# Shaping a minibinder for a clostridial DUF7479 protein

The target is a DUF7479 domain-containing protein from Clostridium.

Target sequence: MKVICEECKKDFQATNDMIKVNYLGSMKTEVTYNCPNCGQKFIVGVMSTKARKLKRAMEKLRIVIDEKLRKGYKECNEQKVVKDLGDQLLAEMNKYSRGDK

Starting binder sequence: DEEEEEEDEEEEVEIDKKKLKKFFPKMLKSEIKKILLKIIKALANIMPKSEQKKIEKAIKKNEPLPADLVMKFLFYAYMVYDEDFFEFILNN

This is the structural model for those sequences.
Amino acid sequence: MKVICEECKKDFQATNDMIKVNYLGSMKTEVTYNCPNCGQKFIVGVMSTKARKLKRAMEKLRIVIDEKLRKGYKECNEQKVVKDLGDQLLAEMNKYSRGDK
Amino acid sequence: DEEEEEEDEEEEVEIDKKKLKKFFPKMLKSEIKKILLKIIKALANIMPKSEQKKIEKAIKKNEPLPADLVMKFLFYAYMVYDEDFFEFILNN
């Protein structure tokens, strides 16, 4: 996908090789990329301990959901829990985003 | 639970990086523009409506999107949904 760097205003093709994952300490991880034209580092997101726990809980519940659906259930309560956890995960990730941009 | 979390921190980072890289290439194809519009609207609660309108207009005009927004969106989708998420959206 073609994108524009907000710093230098030049476009570039977004690729998976641009994504970097860095440990910040205090059990936090950042996901970043660098503009290939100007080199500016941009923070995509931060994974806090709470965010990692929420993701892990969702993964465990998805396993349970898949098992129940394979056994013939049309739906299960775990689907509602996963949706609620997903909303909490989005809220946690937004704490580390600059909302004014 | 907490002791496992401490020991798994470096492994978790490596695993997330590999899954994240695999996820991004599938999202950059031309058909992904339609999915991106649906996903941006679904995540509207996390961005201002003026920003949403700018993105919708740029997608419809086939203009380049702000890199920061696209990368954040792809990461949020990866974190909340699995890699089959886009197959589901394409089929619906």

Every structure and binding effect described here is a computed prediction, and none has been measured.

## 1. Position 70

The binder's Val70, in its fourth helix, rests against the target's Met1 and Val3. What happens on changing valine 70 to aspartate?

The substitution is predicted to be harmful, and the starting design stays. No reliable bound arrangement emerges, plausibly because a carboxylate gives up water without finding a partner among these nonpolar side chains.

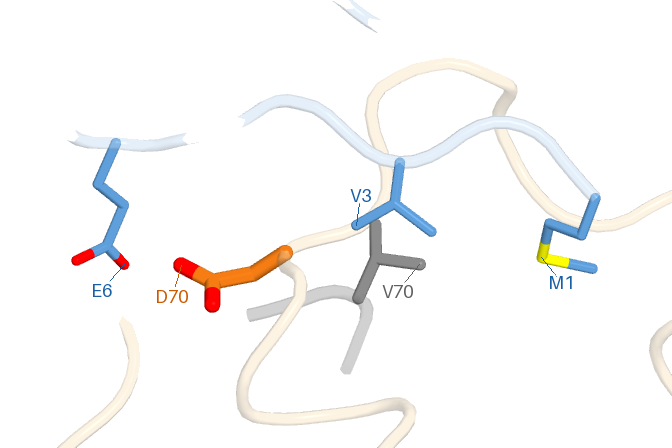
Valine 70 to aspartate near the target's Met1, Val3 and Glu6, with the old side chain gray, the new one orange and target residues blue. Only one of the repeated predictions is pictured each time, with dashes for its possible hydrogen bonds; the discussion ignores those that don't recur across predictions.

## 2. Position 68

In the same helix, Asp68 has a backbone hydrogen bond with the target's Tyr33. How does aspartate 68 to histidine fare?

It is predicted to be helpful, making this candidate the best design so far. His68 keeps that bond, lies against the target's Tyr33 and Phe42, and adds hydrogen bonds involving Glu6 and Ile43. A ring that can both pack and hydrogen-bond probably suits this partly aromatic surface.

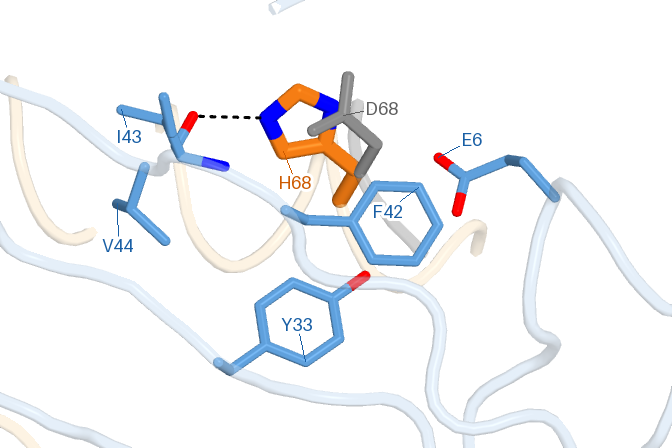
Aspartate 68 to histidine, with the target's Glu6, Tyr33, Phe42, Ile43 and Val44.

## 3. Position 76

Farther along, Tyr76 touches the target's Leu90 and Met93 and hydrogen-bonds to Asn94. What follows from tyrosine 76 to arginine?

The exchange is predicted to be harmless, though without benefit, so tyrosine stays. Arg76 loses Leu90 but retains Met93 and the bond to Asn94. Its long stem and polar tip seem to cover most of tyrosine's role.

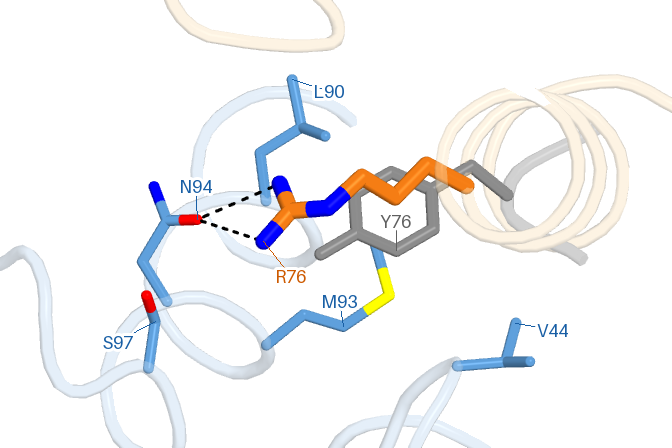
Tyrosine 76 to arginine, with the target's Val44, Leu90, Met93, Asn94 and Ser97.

## 4. Positions 65 and 71

Leu65, in a binder loop, pairs its backbone with the target's Ile4, while Met71 in the fourth helix contacts Ile19, Tyr33 and Val44. What if leucine 65 to arginine accompanies methionine 71 to asparagine?

Together they are predicted to be very harmful and are dropped. The model finds no convincing placement for the binder. Losing nonpolar packing at either site could be responsible.

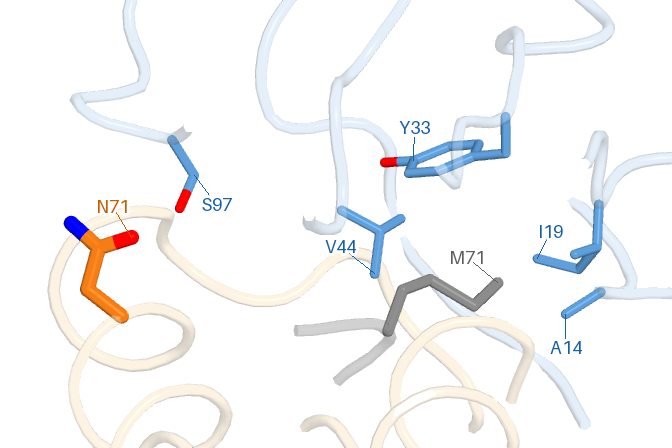
Methionine 71 to asparagine, laid onto the earlier design's pose, with the target's Ala14, Ile19, Tyr33, Val44 and Ser97.

## 5. Positions 6 and 12

In the binder's first helix, Glu6 grazes the target's Met27, and Glu12 only brushes Arg52 and Arg56. What comes of glutamate 6 to alanine with glutamate 12 to aspartate?

The predicted effect is harmless but neutral, and neither is kept. Ala6 remains peripheral, while Asp12 meets both arginines and forms a salt bridge with Arg56. The binder's His68 loses contacts, however, which may offset that gain.

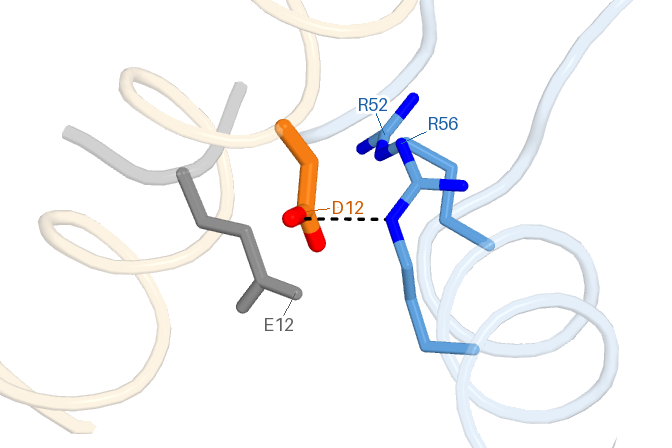
Glutamate 12 to aspartate, with the target's Arg52 and Arg56.

## 6. Positions 65 and 78

Leu65 bonds to the backbone of the target's Ile4, and Tyr78, in the fourth helix, leans on the target's Lys55. How does the binder respond to leucine 65 to methionine plus tyrosine 78 to glutamate?

This candidate is predicted to be harmful and is set aside. Met65 preserves the backbone bond, but Glu78 makes no lasting target contact, despite its charge complementing lysine. Lost ring packing is a plausible cause, although the substitutions are not separated.

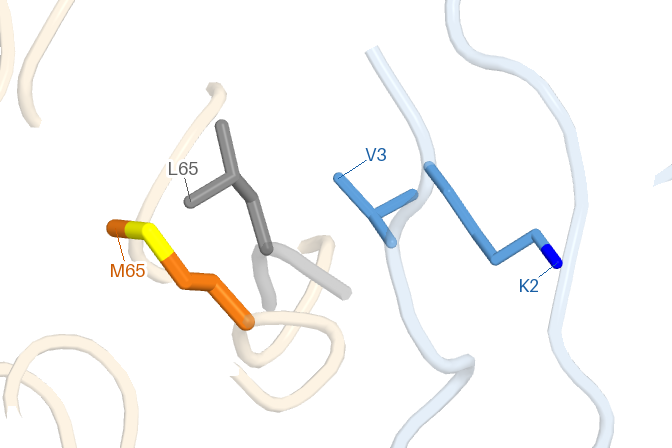
Leucine 65 to methionine, with the target's Lys2 and Val3.

## 7. Position 65

Leu65 contributes its backbone bond to the target's Ile4. What does leucine 65 to valine do alone?

It is predicted to be harmless, with no clear gain, so leucine remains. Val65 holds the bond and touches the target's Met1. Because the bond uses main-chain atoms, a smaller nonpolar side chain can apparently support it too.

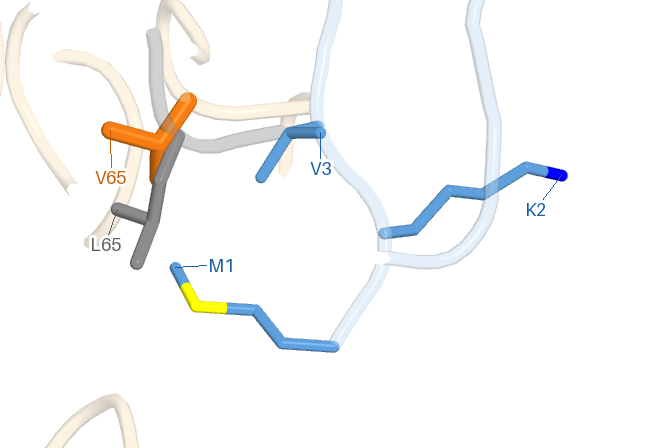
Leucine 65 to valine, with the target's Met1, Lys2 and Val3.

## 8. Positions 65 and 80

Leu65 pairs with the target's Ile4, and Val80, late in the fourth helix, has a backbone hydrogen bond with Arg62. What results from leucine 65 to lysine with valine 80 to threonine?

The prediction is strongly harmful, and both are discarded. No dependable complex is modelled. Each substitution brings a polar group near nonpolar target residues, so either could be costly.

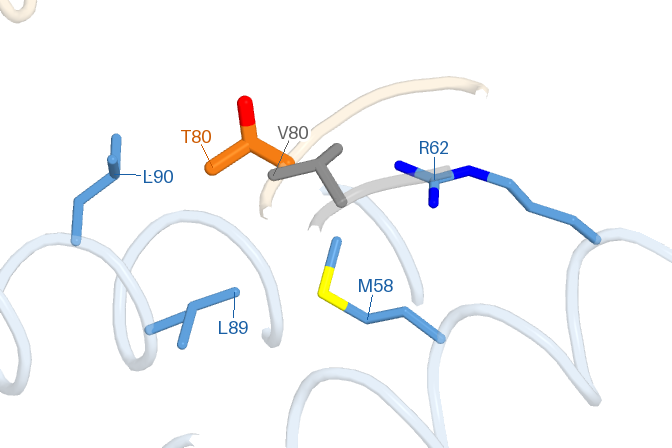
Valine 80 to threonine, with the target's Met58, Arg62, Leu89 and Leu90.

## 9. Position 66

The loop residue Pro66 sits against the target's Glu6. What is the effect of proline 66 to threonine?

Threonine is predicted to be harmful, so proline stays. Thr66 still touches Glu6, but the binder's His68 loses its packing on Tyr33 and Phe42 and its bond to Ile43. Proline's rigidity may help position the loop, since similar His68 losses come without a penalty in candidates 5 and 7.

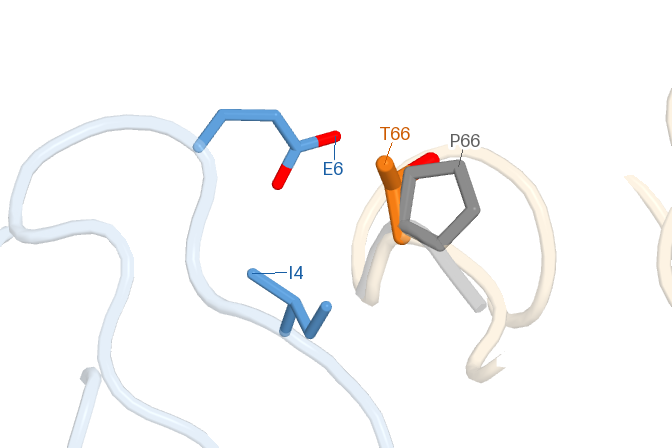
Proline 66 to threonine, with the target's Ile4 and Glu6.

## 10. Positions 13 and 80

Val13, in the first helix, scarcely reaches the target's Thr29 and Arg52, and Val80 offers only its backbone bond with Arg62. How do valine 13 to methionine and valine 80 to phenylalanine perform together?

They are predicted to be very helpful, giving a new best design so far. Met13 reaches the target's Tyr23, Met27 and Arg52. Phe80 keeps the backbone bond and settles against Gly86, Leu89, Leu90 and Met93. Both larger side chains seem to cover surface that valine leaves open, and their shares of the gain are unknown.

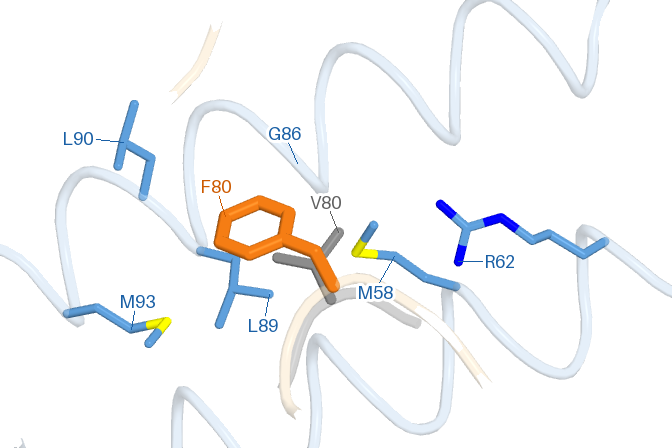
Valine 80 to phenylalanine, with the target's Met58, Arg62, Gly86, Leu89, Leu90 and Met93.

## 11. Positions 29 and 79

Lys29, in a loop, contacts the target's Asn16. Met79, in the fourth helix, nestles among Met47, Ala51, Lys55, Leu89 and Met93. What about lysine 29 to arginine with methionine 79 to phenylalanine?

This pair is predicted to be very harmful and is not kept. Arg29 hardly meets Asn16, while Phe79 has the same neighbors as methionine. The contacts do not explain so large a loss, though a rigid ring might fit less well than a flexible chain.

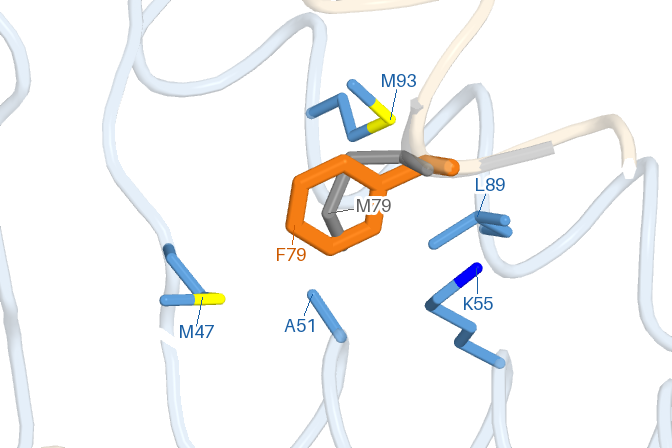
Methionine 79 to phenylalanine, with the target's Met47, Ala51, Lys55, Leu89 and Met93.

## 12. Positions 65 and 68

Leu65 now touches the target's Met1 and pairs with the backbones of Lys2 and Ile4, while His68 has a backbone bond with Tyr33. What follows leucine 65 to aspartate plus histidine 68 to leucine?

A strongly harmful effect is predicted, so neither carries forward. Asp65 keeps Met1 and Ile4 but loses the Lys2 bond. Leu68 retains the Tyr33 bond and touches Phe42. Charge beside Met1 or the loss of histidine's polar ring could be responsible.

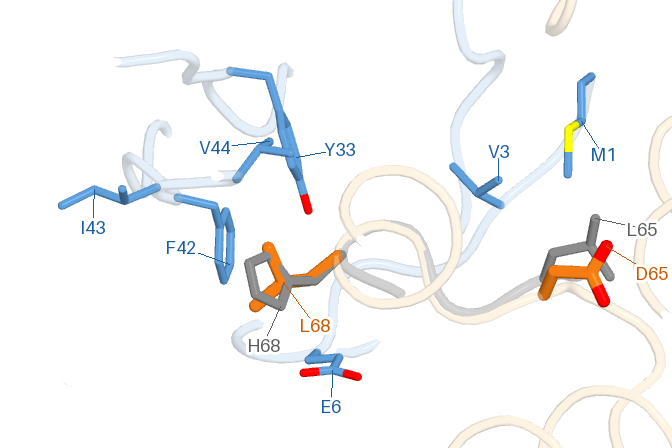
Histidine 68 to leucine and leucine 65 to aspartate, with the target's Met1, Val3, Glu6, Tyr33, Phe42, Ile43 and Val44.

## 13. Position 83

Glu83, in the binder's fifth helix, has no persistent target contact. What does glutamate 83 to lysine change?

The charge reversal is predicted to be harmful, and glutamate stays. Lys83 also makes no stable contact, while the binder's Met71, Lys72 and Met79 lose interactions. The cause is unclear and may be indirect.

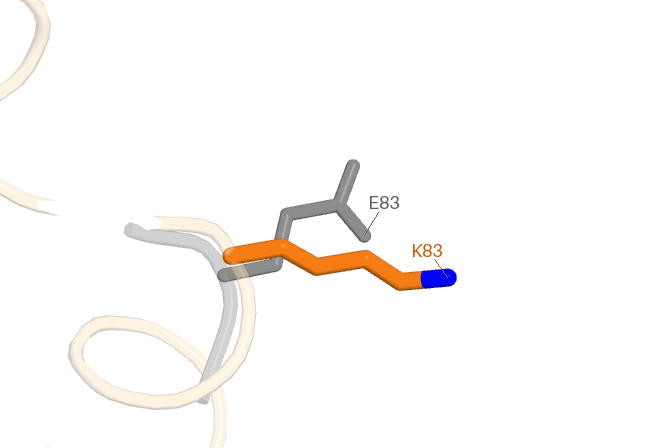
Glutamate 83 to lysine, with no target residue close enough to be drawn.

## 14. Position 80

Phe80 covers the target's Gly86, Leu89, Leu90 and Met93 and has a backbone bond with Arg62. How does phenylalanine 80 to lysine fare?

It is predicted to be very harmful, so phenylalanine is retained. Lys80 keeps only the backbone bond. This single substitution suggests that the patch needs nonpolar coverage, and positive charge near Arg62 may add to the cost.

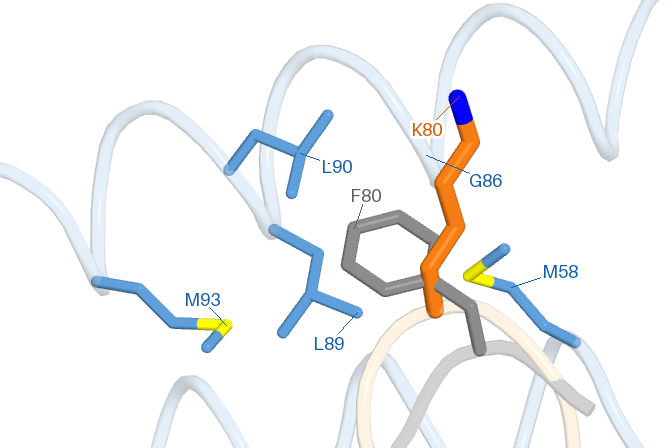
Phenylalanine 80 to lysine, with the target's Met58, Gly86, Leu89, Leu90 and Met93.

## 15. Positions 28, 45 and 46

Leu28, ending the first helix, skims the target's Met1, Ala14, Thr15 and Met18. In a loop, Asn45 has no regular target partner and Ile46 touches Leu90. What happens with leucine 28 to phenylalanine, asparagine 45 to aspartate and isoleucine 46 to lysine?

The combination is predicted to be helpful and becomes the best design so far. Phe28 packs against the target's Met1, Ala14, Thr15 and Ile19, while Asp45 stays unengaged and Lys46 still touches Leu90. Fuller packing by the ring is a plausible reason, but no substitution is isolated.

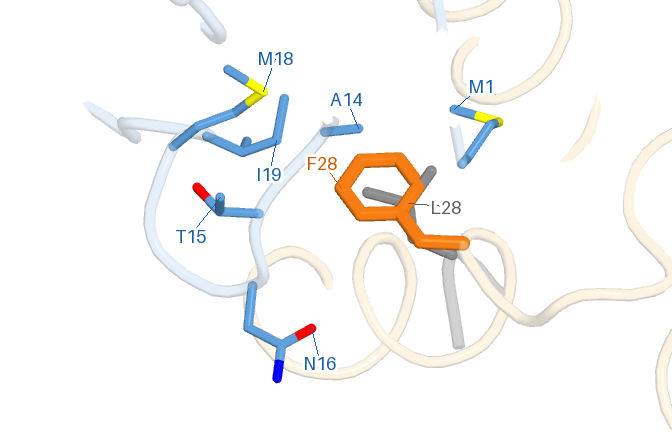
Leucine 28 to phenylalanine, with the target's Met1, Ala14, Thr15, Asn16, Met18 and Ile19.

## 16. Position 28

Phe28 lies against the target's Met1, Ala14, Thr15 and Ile19. What comes of phenylalanine 28 to aspartate?

The substitution is predicted to be very harmful and is dropped. Asp28 merely grazes Met1, and other first-helix contacts disappear. A short, charged side chain seems poorly suited to this largely nonpolar patch.

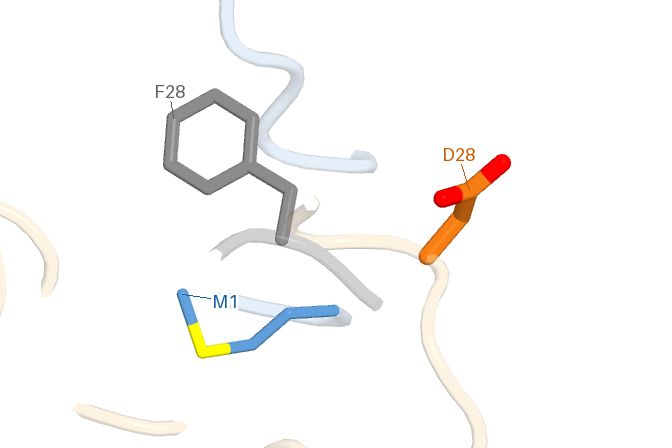
Phenylalanine 28 to aspartate near the target's Met1, with the old binder laid onto the new pose.

## What the predictions favor

Candidate 15 is the best overall, predicted to bind far better than the starting design. It carries Met13, Phe28, Asp45, Lys46, His68 and Phe80.

Final binder sequence: DEEEEEEDEEEEMEIDKKKLKKFFPKMFKSEIKKILLKIIKALADKMPKSEQKKIEKAIKKNEPLPAHLVMKFLFYAYMFYDEDFFEFILNN

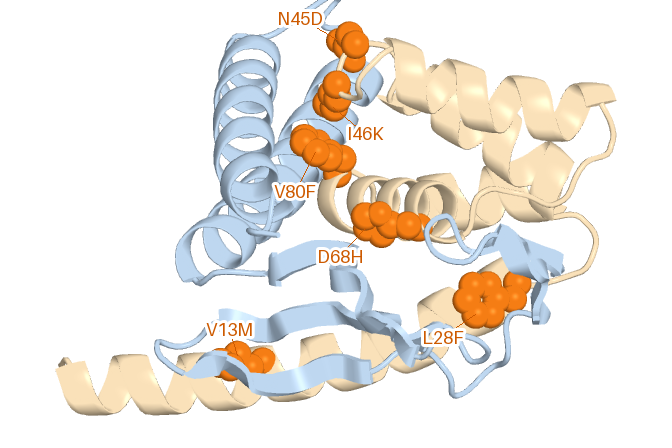
The final complex, with the target pale blue, the binder pale orange and side chains that differ from the start as orange spheres.

The predictions favor broad nonpolar packing. The binder's Phe80 covers the target's helical patch around Leu89, Leu90 and Met93, and Phe28 covers the patch around Met1 and Ile19. Between them, the fourth helix supplies nonpolar Val70, Met71, Phe75 and Met79. Met13 adds reach toward the target's Tyr23 and Met27, although its benefit is never isolated.

Polar contacts complete the modelled interface. The binder's Leu65 and Ala67 pair with the backbone of the target's Ile4, with proline preferred to threonine between them. Position 68 favors histidine over aspartate, and position 76 accepts tyrosine or arginine, both bonding to the target's Asn94. Glutamates in the first helix meet the target's Arg52, Lys53 and Arg56.

The clearest things to avoid are aspartate at binder positions 28 and 70 and lysine at 80 and 83. Position 65 looks safest with leucine or valine, since every candidate with a charge there fares much worse, though always alongside another substitution.